The target was the pentacotripeptide-repeat region of a PRORP domain-containing protein from *Papaver somniferum*.

Target sequence: MSKWNCKPNVVSYSAIIDSLCKGGLVDEALVVFSEMHRDLSVVPNVVVYTSLINGLCNSGRLIEVKRLFDDMVSRRISADVKTYNCMIHGHCLHGEQEEARRYLD

Starting nanobody, numbered sequentially along the chain: QVQLVESGGGLVRPGGSLRLSCAASGSLGMIADAGWYRQAPGKQRELVARINLAGSTNYADSVKGRFTISRDNAKNAVYLQMNSLKPEDTAVYYCNAEDLLIPGREYWGQGTQVTVSS

Backbone model:
């Protein structure tokens, strides 16, 4: 593969998405994720999903958190402790205590 | 699963304004591209305005400068501000949205009537 034709790999996508989420640029991160989601040569991993979920939770966009979590599960990507902690924390911060309880073991 | 619901249509005099709203019902919170289309009696449905996830917009020439599309991703809503309305704008206006997570999946509303008449 020539240097001119290198496509972003999952690590590159993950780094960009994480940086955008930490910068509060969640919509921009979602644009990158949609490009990644449509790229047949890469598969999102738990790191990508956790970065997005954390960014969306911190922004109070909890309906999108649920859709993204369900998408992660449908792709057989196992949520880890960090993912569940982000979801619990985000729902508690935004007054959804009943939904936060659903994510406890 | 997802249902789009338009509101804000009605009867208005030429030169008036209306604001159309489109909200997704159910659990869908992730919309990629969205837009408004319209269909006048006896005419084909035509694009009015589209907005992508990044906020880039595209307008039909007949509405440029008069109509503004916007979105509120946190509320899962899309809006069309229609100013300087003309009788030619009379049509049923339809909301369209594409699912971000399911390629090729799109949703249509039932339409809202806009009538511009003296």
């Amino acid at each position: 593969m020539s240097k001119w034709n290198c496509k972003p790999n999952v690590v590159s996508y993950s780094a960009i998405i994480d940086s955008l989420c930490k910068g509060g640029l969640v919509d921009e991160a979602l644009v990158v994720f949609s490009e990644m989601h449509r790229d047949l040569s890469v598969v999102p991993n738990v790191v990508v999903y956790t970065s997005l979920i954390n960014g969306l939770c911190n922004s109070g966009r909890l309906i999108e958190v649920k859709r993204l979590f369900d998408d992660m599960v449908s792709r057989r990507i196992s949520a880890d402790v960090k993912t569940y902690n982000c979801m619990i924390h985000g729902h508690c911060l935004h007054g959804e205590q009943e939904e936060a309880r659903r994510y406890l073991d | 699963q997802v249902q789009l619901v338009e509101s804000g249509g009605g009867l208005v005099r030429p030169g008036g304004s209306l604001r159309l709203s489109c909200a997704a019902s159910g659990s869908l919170g992730m919309i990629a591209d969205a837009g408004w289309y319209r269909q006048a009696p006896g005419k084909q449905r035509e694009l009015v305005a589209r907005i992508n996830l990044a906020g880039s917009t595209n307008y039909a020439d007949s509405v440029k400068g008069r109509f503004t599309i916007s979105r509120d991703n946190a509320k899962n809503a899309v809006y069309l501000q229609m100013n300087s309305l003309k009788p030619e704008d009379t049509a049923v206006y339809y909301c369209n949205a594409e699912d971000l997570l399911i390629p090729g999946r799109e949703y249509w509303g039932q339409g809202t009537q806009v009538t511009v008449s003296s």

All structures and binding outcomes described here were computed predictions rather than measurements.

## Variant 1

With p.Ser27Asn/p.Leu100Asp, predicted affinity fell below that of the starting design, which served as the first reference. Binder Ser27 in CDR1 had only grazed target Ile63 and Arg67, whereas Leu100 in CDR3 had rested against target Phe33 and Ser34. The variant could not be placed reliably, plausibly because aspartate is costly to bury beside an aromatic ring.

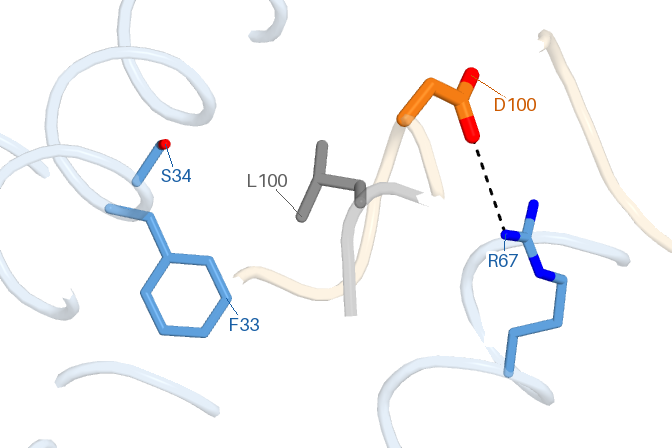
The p.Leu100Asp change near target Phe33, Ser34 and Arg67, with the old side chain gray, the new one orange and target residues blue. Throughout, dashed lines are the polar contacts of just the one model drawn; a bond that most other predictions lack is treated as absent in the text.

## Variant 2

Grafting p.Leu53Ala/p.Leu101Ile onto the reference loosened its modelled grip. Binder Leu53 in CDR2 had covered target Leu30 and Val31, while Leu101 in CDR3 had met target Phe33, Arg67 and Asp71. No dependable binding mode emerged. Alanine removes nonpolar surface and isoleucine branches closer to the backbone, so either could have spoiled the fit.

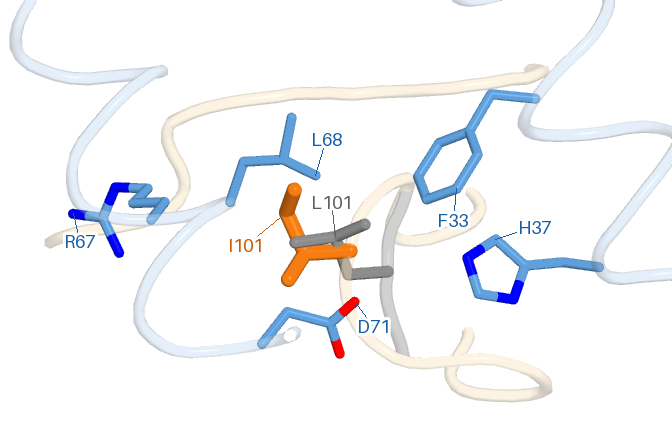
The p.Leu101Ile change beside target Phe33, Arg67 and Asp71.

## Variant 3

The change p.Asp99Ile appeared detrimental to predicted binding. Binder Asp99 in CDR3 had formed a salt bridge with target Arg67, which isoleucine cannot supply, and the variant's placement became uncertain. As this was a lone change, the charge pair probably helped to anchor the starting design.

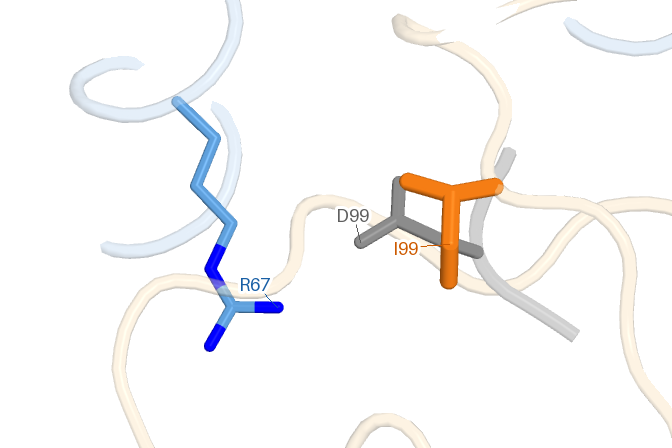
The p.Asp99Ile change beside target Arg67.

## Variant 4

Compared with the reference, the binder carrying p.Ala54Tyr/p.Leu100Val showed a loss of computed affinity. Binder Ala54 in CDR2 had scarcely reached target Val31, and Leu100 had lain against target Phe33 and Ser34. The new complex was poorly defined. Tyrosine may have crowded the target helix, or the shorter valine may have fallen short of it.

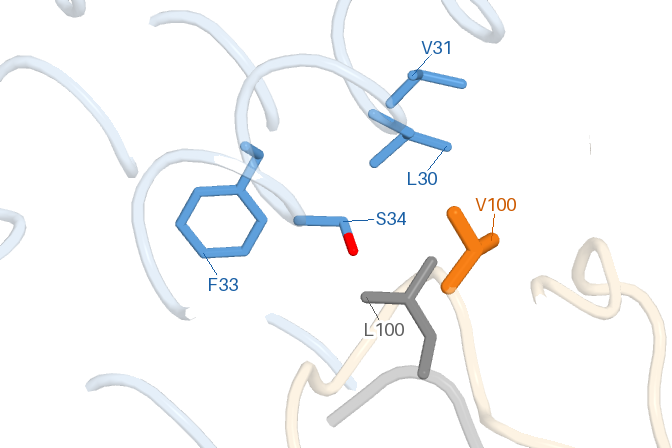
The p.Leu100Val change near target Leu30, Val31, Phe33 and Ser34.

## Variant 5

In the p.Ser27Val variant, predicted recognition of the target was essentially intact. Valine, like serine, only brushed target Ile63 and Arg67, suggesting a peripheral position where a small nonpolar group adds little. Binder Met30 lost its contact with target Leu68 at no evident cost. The change was not carried forward.

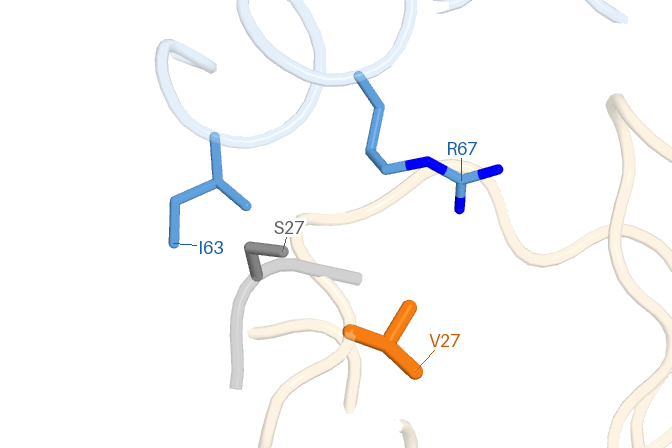
The p.Ser27Val change beside target Ile63 and Arg67.

## Variant 6

With p.Leu53Lys, the binder's expected affinity fell. Leucine had made a nonpolar contact with target Leu30 and Val31, and the lysine variant found no convincing orientation. Lysine may have covered this patch less well while bringing a charge that found no suitably placed partner.

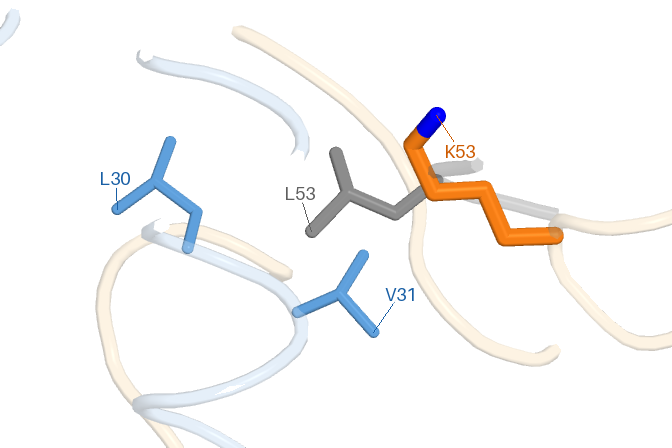
The p.Leu53Lys change beside target Leu30 and Val31.

## Variant 7

Introducing p.Leu28Val/p.Asp99Tyr weakened the reference's predicted hold on the target. Binder Leu28 in CDR1 had been only marginally in touch with target Ile63 and Arg67, while Asp99 had paired with that arginine. The new contacts could not be assigned, but loss of the salt bridge was the likelier cause, given the result with p.Asp99Ile.

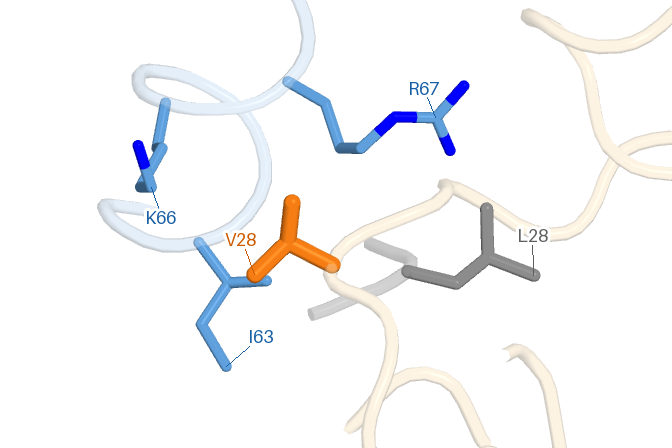
The p.Leu28Val change, laid onto the earlier design's pose, near target Ile63, Lys66 and Arg67.

## Variant 8

The change p.Ala32Leu appeared beneficial to modelled binding. In CDR1, alanine had made only glancing contact with target Arg38, whereas leucine settled against target Ser34. Target Arg38 also gained a salt bridge with binder Glu98 and backbone hydrogen bonds with binder Asp99 and Leu100. The larger side chain may have filled a gap and helped to seat CDR3. This variant became the reference.

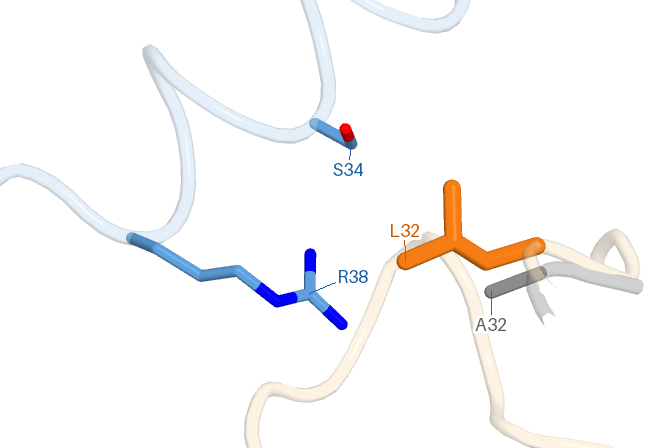
The p.Ala32Leu change beside target Ser34 and Arg38.

## Variant 9

Relative to the new reference, the binder carrying p.Leu101Ile/p.Pro103Ala showed a large loss of predicted affinity. Binder Leu101 had leaned on target Asp71 and made a backbone hydrogen bond to target Arg75, while Pro103 had abutted target Arg38. No reliable arrangement remained. Altered branching and the loss of proline's rigidity could each have disturbed CDR3.

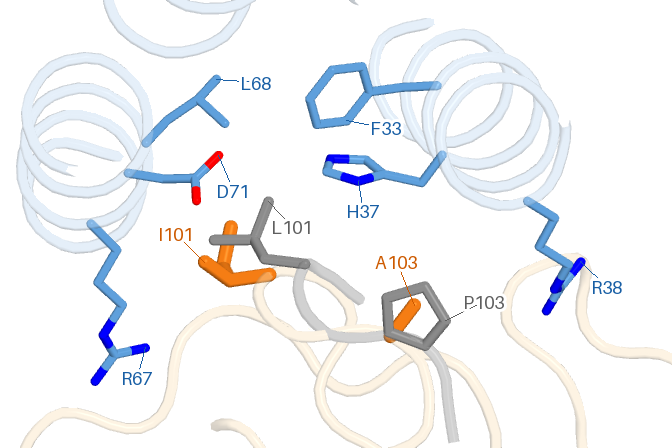
The p.Leu101Ile/p.Pro103Ala changes near target Phe33, His37, Arg38 and Asp71.

## Variant 10

In the p.Ser27Trp/p.Pro103Asp variant, computed recognition was poorer. Tryptophan lay against target Arg67, which serine had merely skimmed, and binder framework residues Asn73 and Ala74 gained backbone hydrogen bonds to that arginine. However, Asp103 made no lasting contact, and target Arg38 lost both the proline and its backbone hydrogen bonds with binder Asp99 and Leu100. The CDR3 losses apparently outweighed the gains.

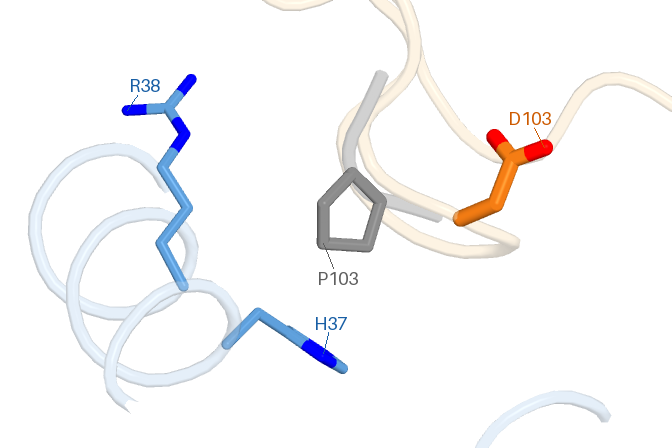
The p.Pro103Asp change beside target His37 and Arg38.

## Variant 11

With p.Leu101Ile/p.Pro103Ile, predicted affinity fell sharply. The original residues had engaged target Asp71, Arg75 and Arg38, but the variant could not be positioned with confidence. A larger nonpolar residue at binder position 103 thus fared much like alanine. Because both variants also carried Ile101, the effects of the two positions could not be separated.

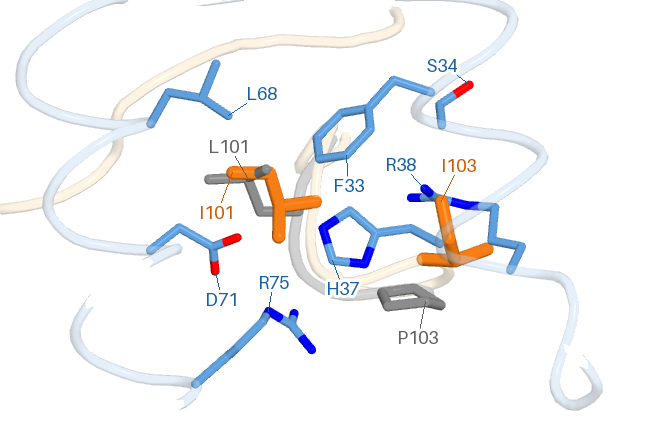
The p.Leu101Ile/p.Pro103Ile changes, laid onto the earlier design's pose, near target Phe33, Arg38, Asp71 and Arg75.

## Variant 12

Grafting p.Leu32Trp/p.Leu53Tyr onto the reference loosened its computed grip. Binder Trp32 reached target Val31 and Arg38 as well as Ser34, while Tyr53 kept target Val31 but lost Leu30. The binder shifted: its Met30 left target Arg67 and Leu68 for Asp27, and its CDR3 contacts rearranged. Together, the aromatic rings were probably too bulky for the earlier seating.

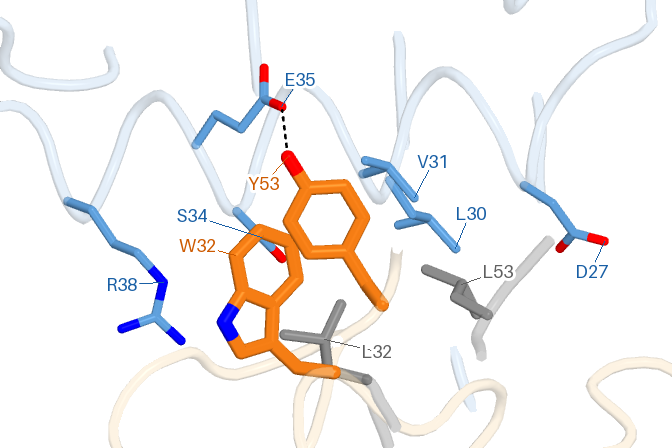
The p.Leu32Trp/p.Leu53Tyr changes near target Leu30, Val31, Ser34 and Arg38.

## Variant 13

The pair p.Leu53Arg/p.Ile102Glu appeared beneficial to predicted binding. Binder Arg53 retained contact with target Val31 and formed salt bridges with target Asp27 and Glu64, despite the nearby positive charge of target Arg61. In CDR3, Glu102 grazed target Arg75, where isoleucine had grazed Arg38. Binder Leu100 and Pro103 gained contacts with target Leu30 and Ser34, respectively, although the backbone hydrogen bonds to Arg38 were lost.

Arginine's longer reach and broad guanidinium group may explain the contrast with lysine, but its effect was not isolated from that of Glu102. Both changes entered the reference.

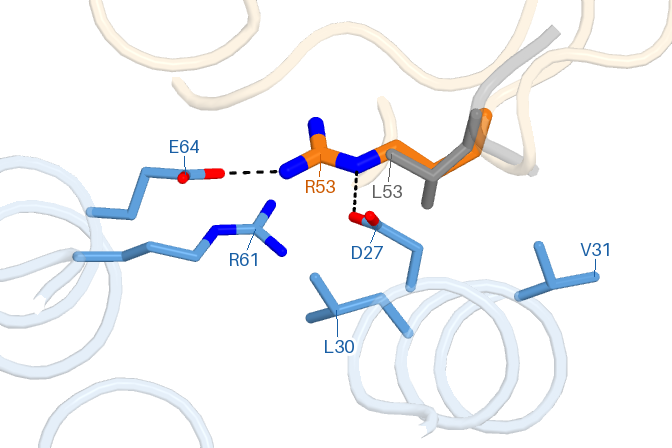
The p.Leu53Arg change among target Asp27, Leu30, Val31, Arg61 and Glu64.

## Variant 14

Against this reference, the binder carrying p.Leu100Trp/p.Leu101Arg showed a marked loss of expected affinity. Binder Leu100 had fitted against target Leu30 and Ser34, and Leu101 against target Asp71. No credible complex was obtained. Tryptophan may have been too large, and arginine, although able to pair with aspartate, would have brought positive charge close to target Arg67 and Arg75.

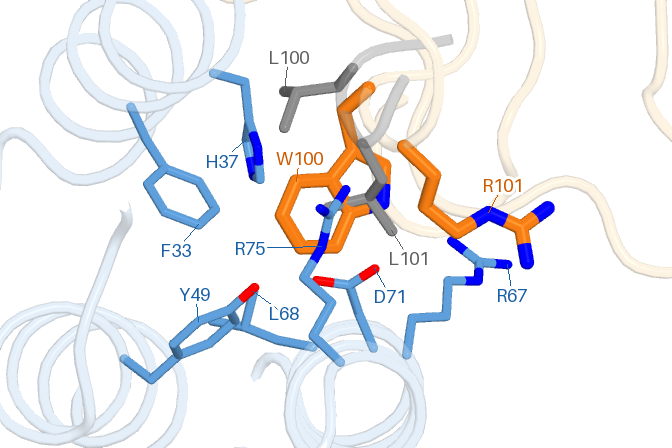
The p.Leu100Trp/p.Leu101Arg changes near target Phe33, Arg67, Asp71 and Arg75.

## Variant 15

In the p.Ala34Thr/p.Asn52Gln variant, modelled recognition was better. Neither binder position, 34 in CDR1 or 52 in CDR2, touched the target consistently before or after. Elsewhere, binder Ala54 came to rest on target Glu28, and Pro103 left target Ser34. These contacts did not clearly explain the gain, which may have reflected an indirect adjustment of the loops. The variant became the reference.

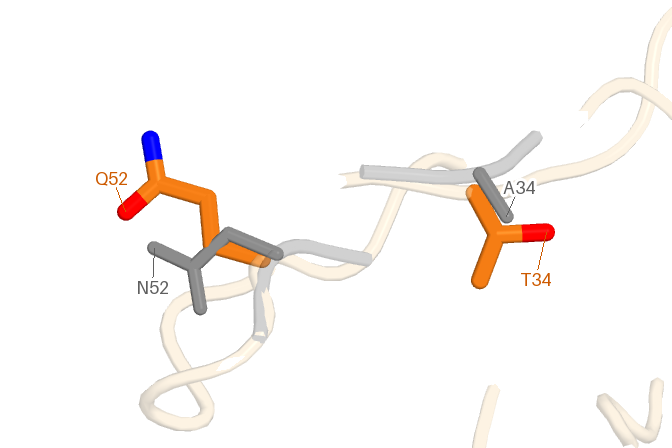
The p.Ala34Thr/p.Asn52Gln changes, with no target residue close enough to be drawn.

## Variant 16

With p.Gly29Ser/p.Ala54Ser, computed affinity dropped steeply. Binder Gly29 in CDR1 had lightly touched target Arg67, and Ala54 had sat against target Glu28. The variant's orientation was unresolved. Glycine may have permitted a backbone shape unfavorable to serine, or a hydroxyl at position 54 may have disrupted a close fit.

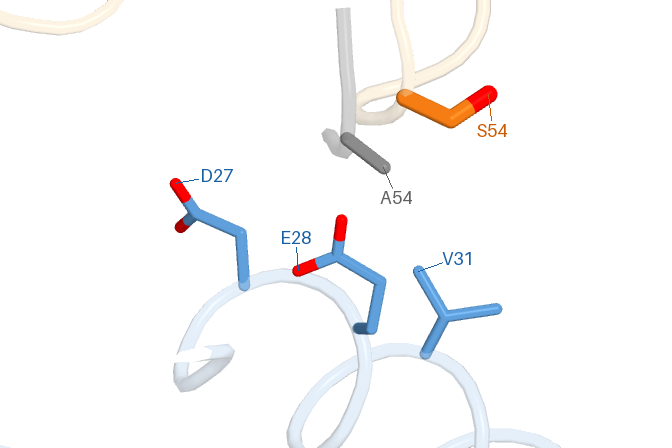
The p.Ala54Ser change beside target Asp27, Glu28 and Val31.

## Variant 17

Adding p.Pro103Arg to the reference greatly loosened its predicted grip. Proline had contacted target His37 and Arg38, and arginine kept only the latter. Binder Leu101 exchanged its backbone hydrogen bond to target Arg75 for one to His37, binder Ala74 lost its bond to target Arg67, and binder Gln52 reached target Val31. A flexible, positive residue beside Arg38 probably unsettled a loop that proline had braced.

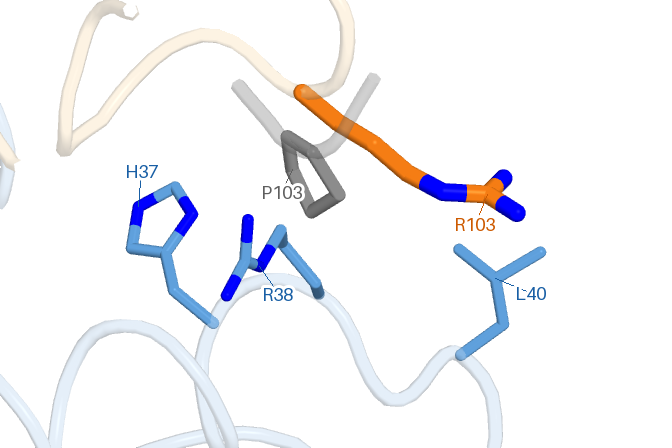
The p.Pro103Arg change beside target His37, Arg38 and Leu40.

## Variant 18

The pair p.Leu32Ile/p.Arg53Leu appeared strongly detrimental to modelled binding. Binder Ile32 preserved the contacts with target Val31 and Ser34, and Leu53 those with target Asp27, Leu30 and Val31, but the salt bridges to Asp27 and Glu64 disappeared. Backbone hydrogen bonds to target Arg67 and Arg75 were also lost, although binder Asp99 and Leu101 regained contact with Arg67. Removal of the arginine's charge was the likeliest cause, though Ile32 could have contributed.

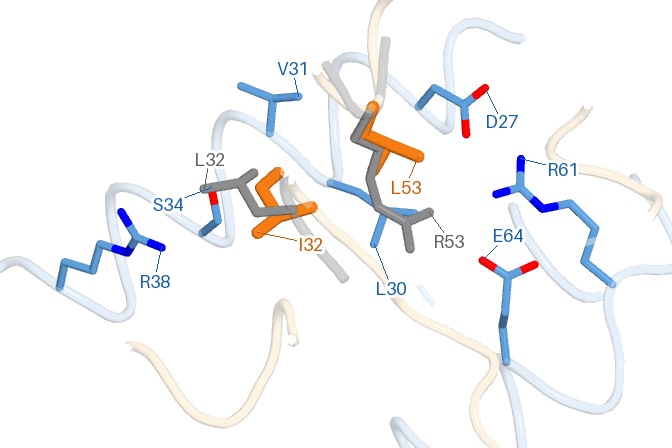
The p.Leu32Ile/p.Arg53Leu changes near target Asp27, Val31, Ser34 and Glu64.

## What the predictions favored

The best design was variant 15, which carried p.Ala32Leu/p.Ala34Thr/p.Asn52Gln/p.Leu53Arg/p.Ile102Glu. It was predicted to bind far better than the starting design, and its interface was modelled with moderate confidence.

Final sequence: QVQLVESGGGLVRPGGSLRLSCAASGSLGMILDTGWYRQAPGKQRELVARIQRAGSTNYADSVKGRFTISRDNAKNAVYLQMNSLKPEDTAVYYCNAEDLLEPGREYWGQGTQVTVSS

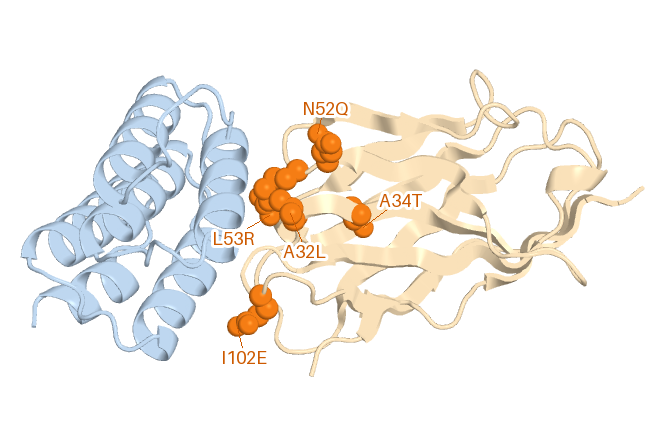
The final complex, with the target pale blue, the binder pale orange and side chains that differ from the start as orange spheres.

The predictions favored medium-sized nonpolar side chains against the target's helices. Binder Met30, Leu32, Leu100 and Leu101 together covered target Leu30, Val31, Phe33 and Ser34, while a rigid Pro103 met target His37 and Arg38. Complementary charges bordered this patch, with binder Arg53 bridging target Asp27 and Glu64, and binder Glu102 ultimately pairing with target Arg75. Framework Asn73 and Ala74 added hydrogen bonds to target Asp27 and Arg67, and binder Thr34 and Gln52 were favored as a pair without direct contact.

The predictions disfavored replacing binder Pro103, placing lysine at position 53 and, in the starting design, removing Asp99, although its salt bridge was absent from the final interface. On the less certain evidence of combined changes, they also favored keeping Gly29, Ala54, Leu100 and Leu101, and avoiding paired aromatic rings at binder positions 32 and 53.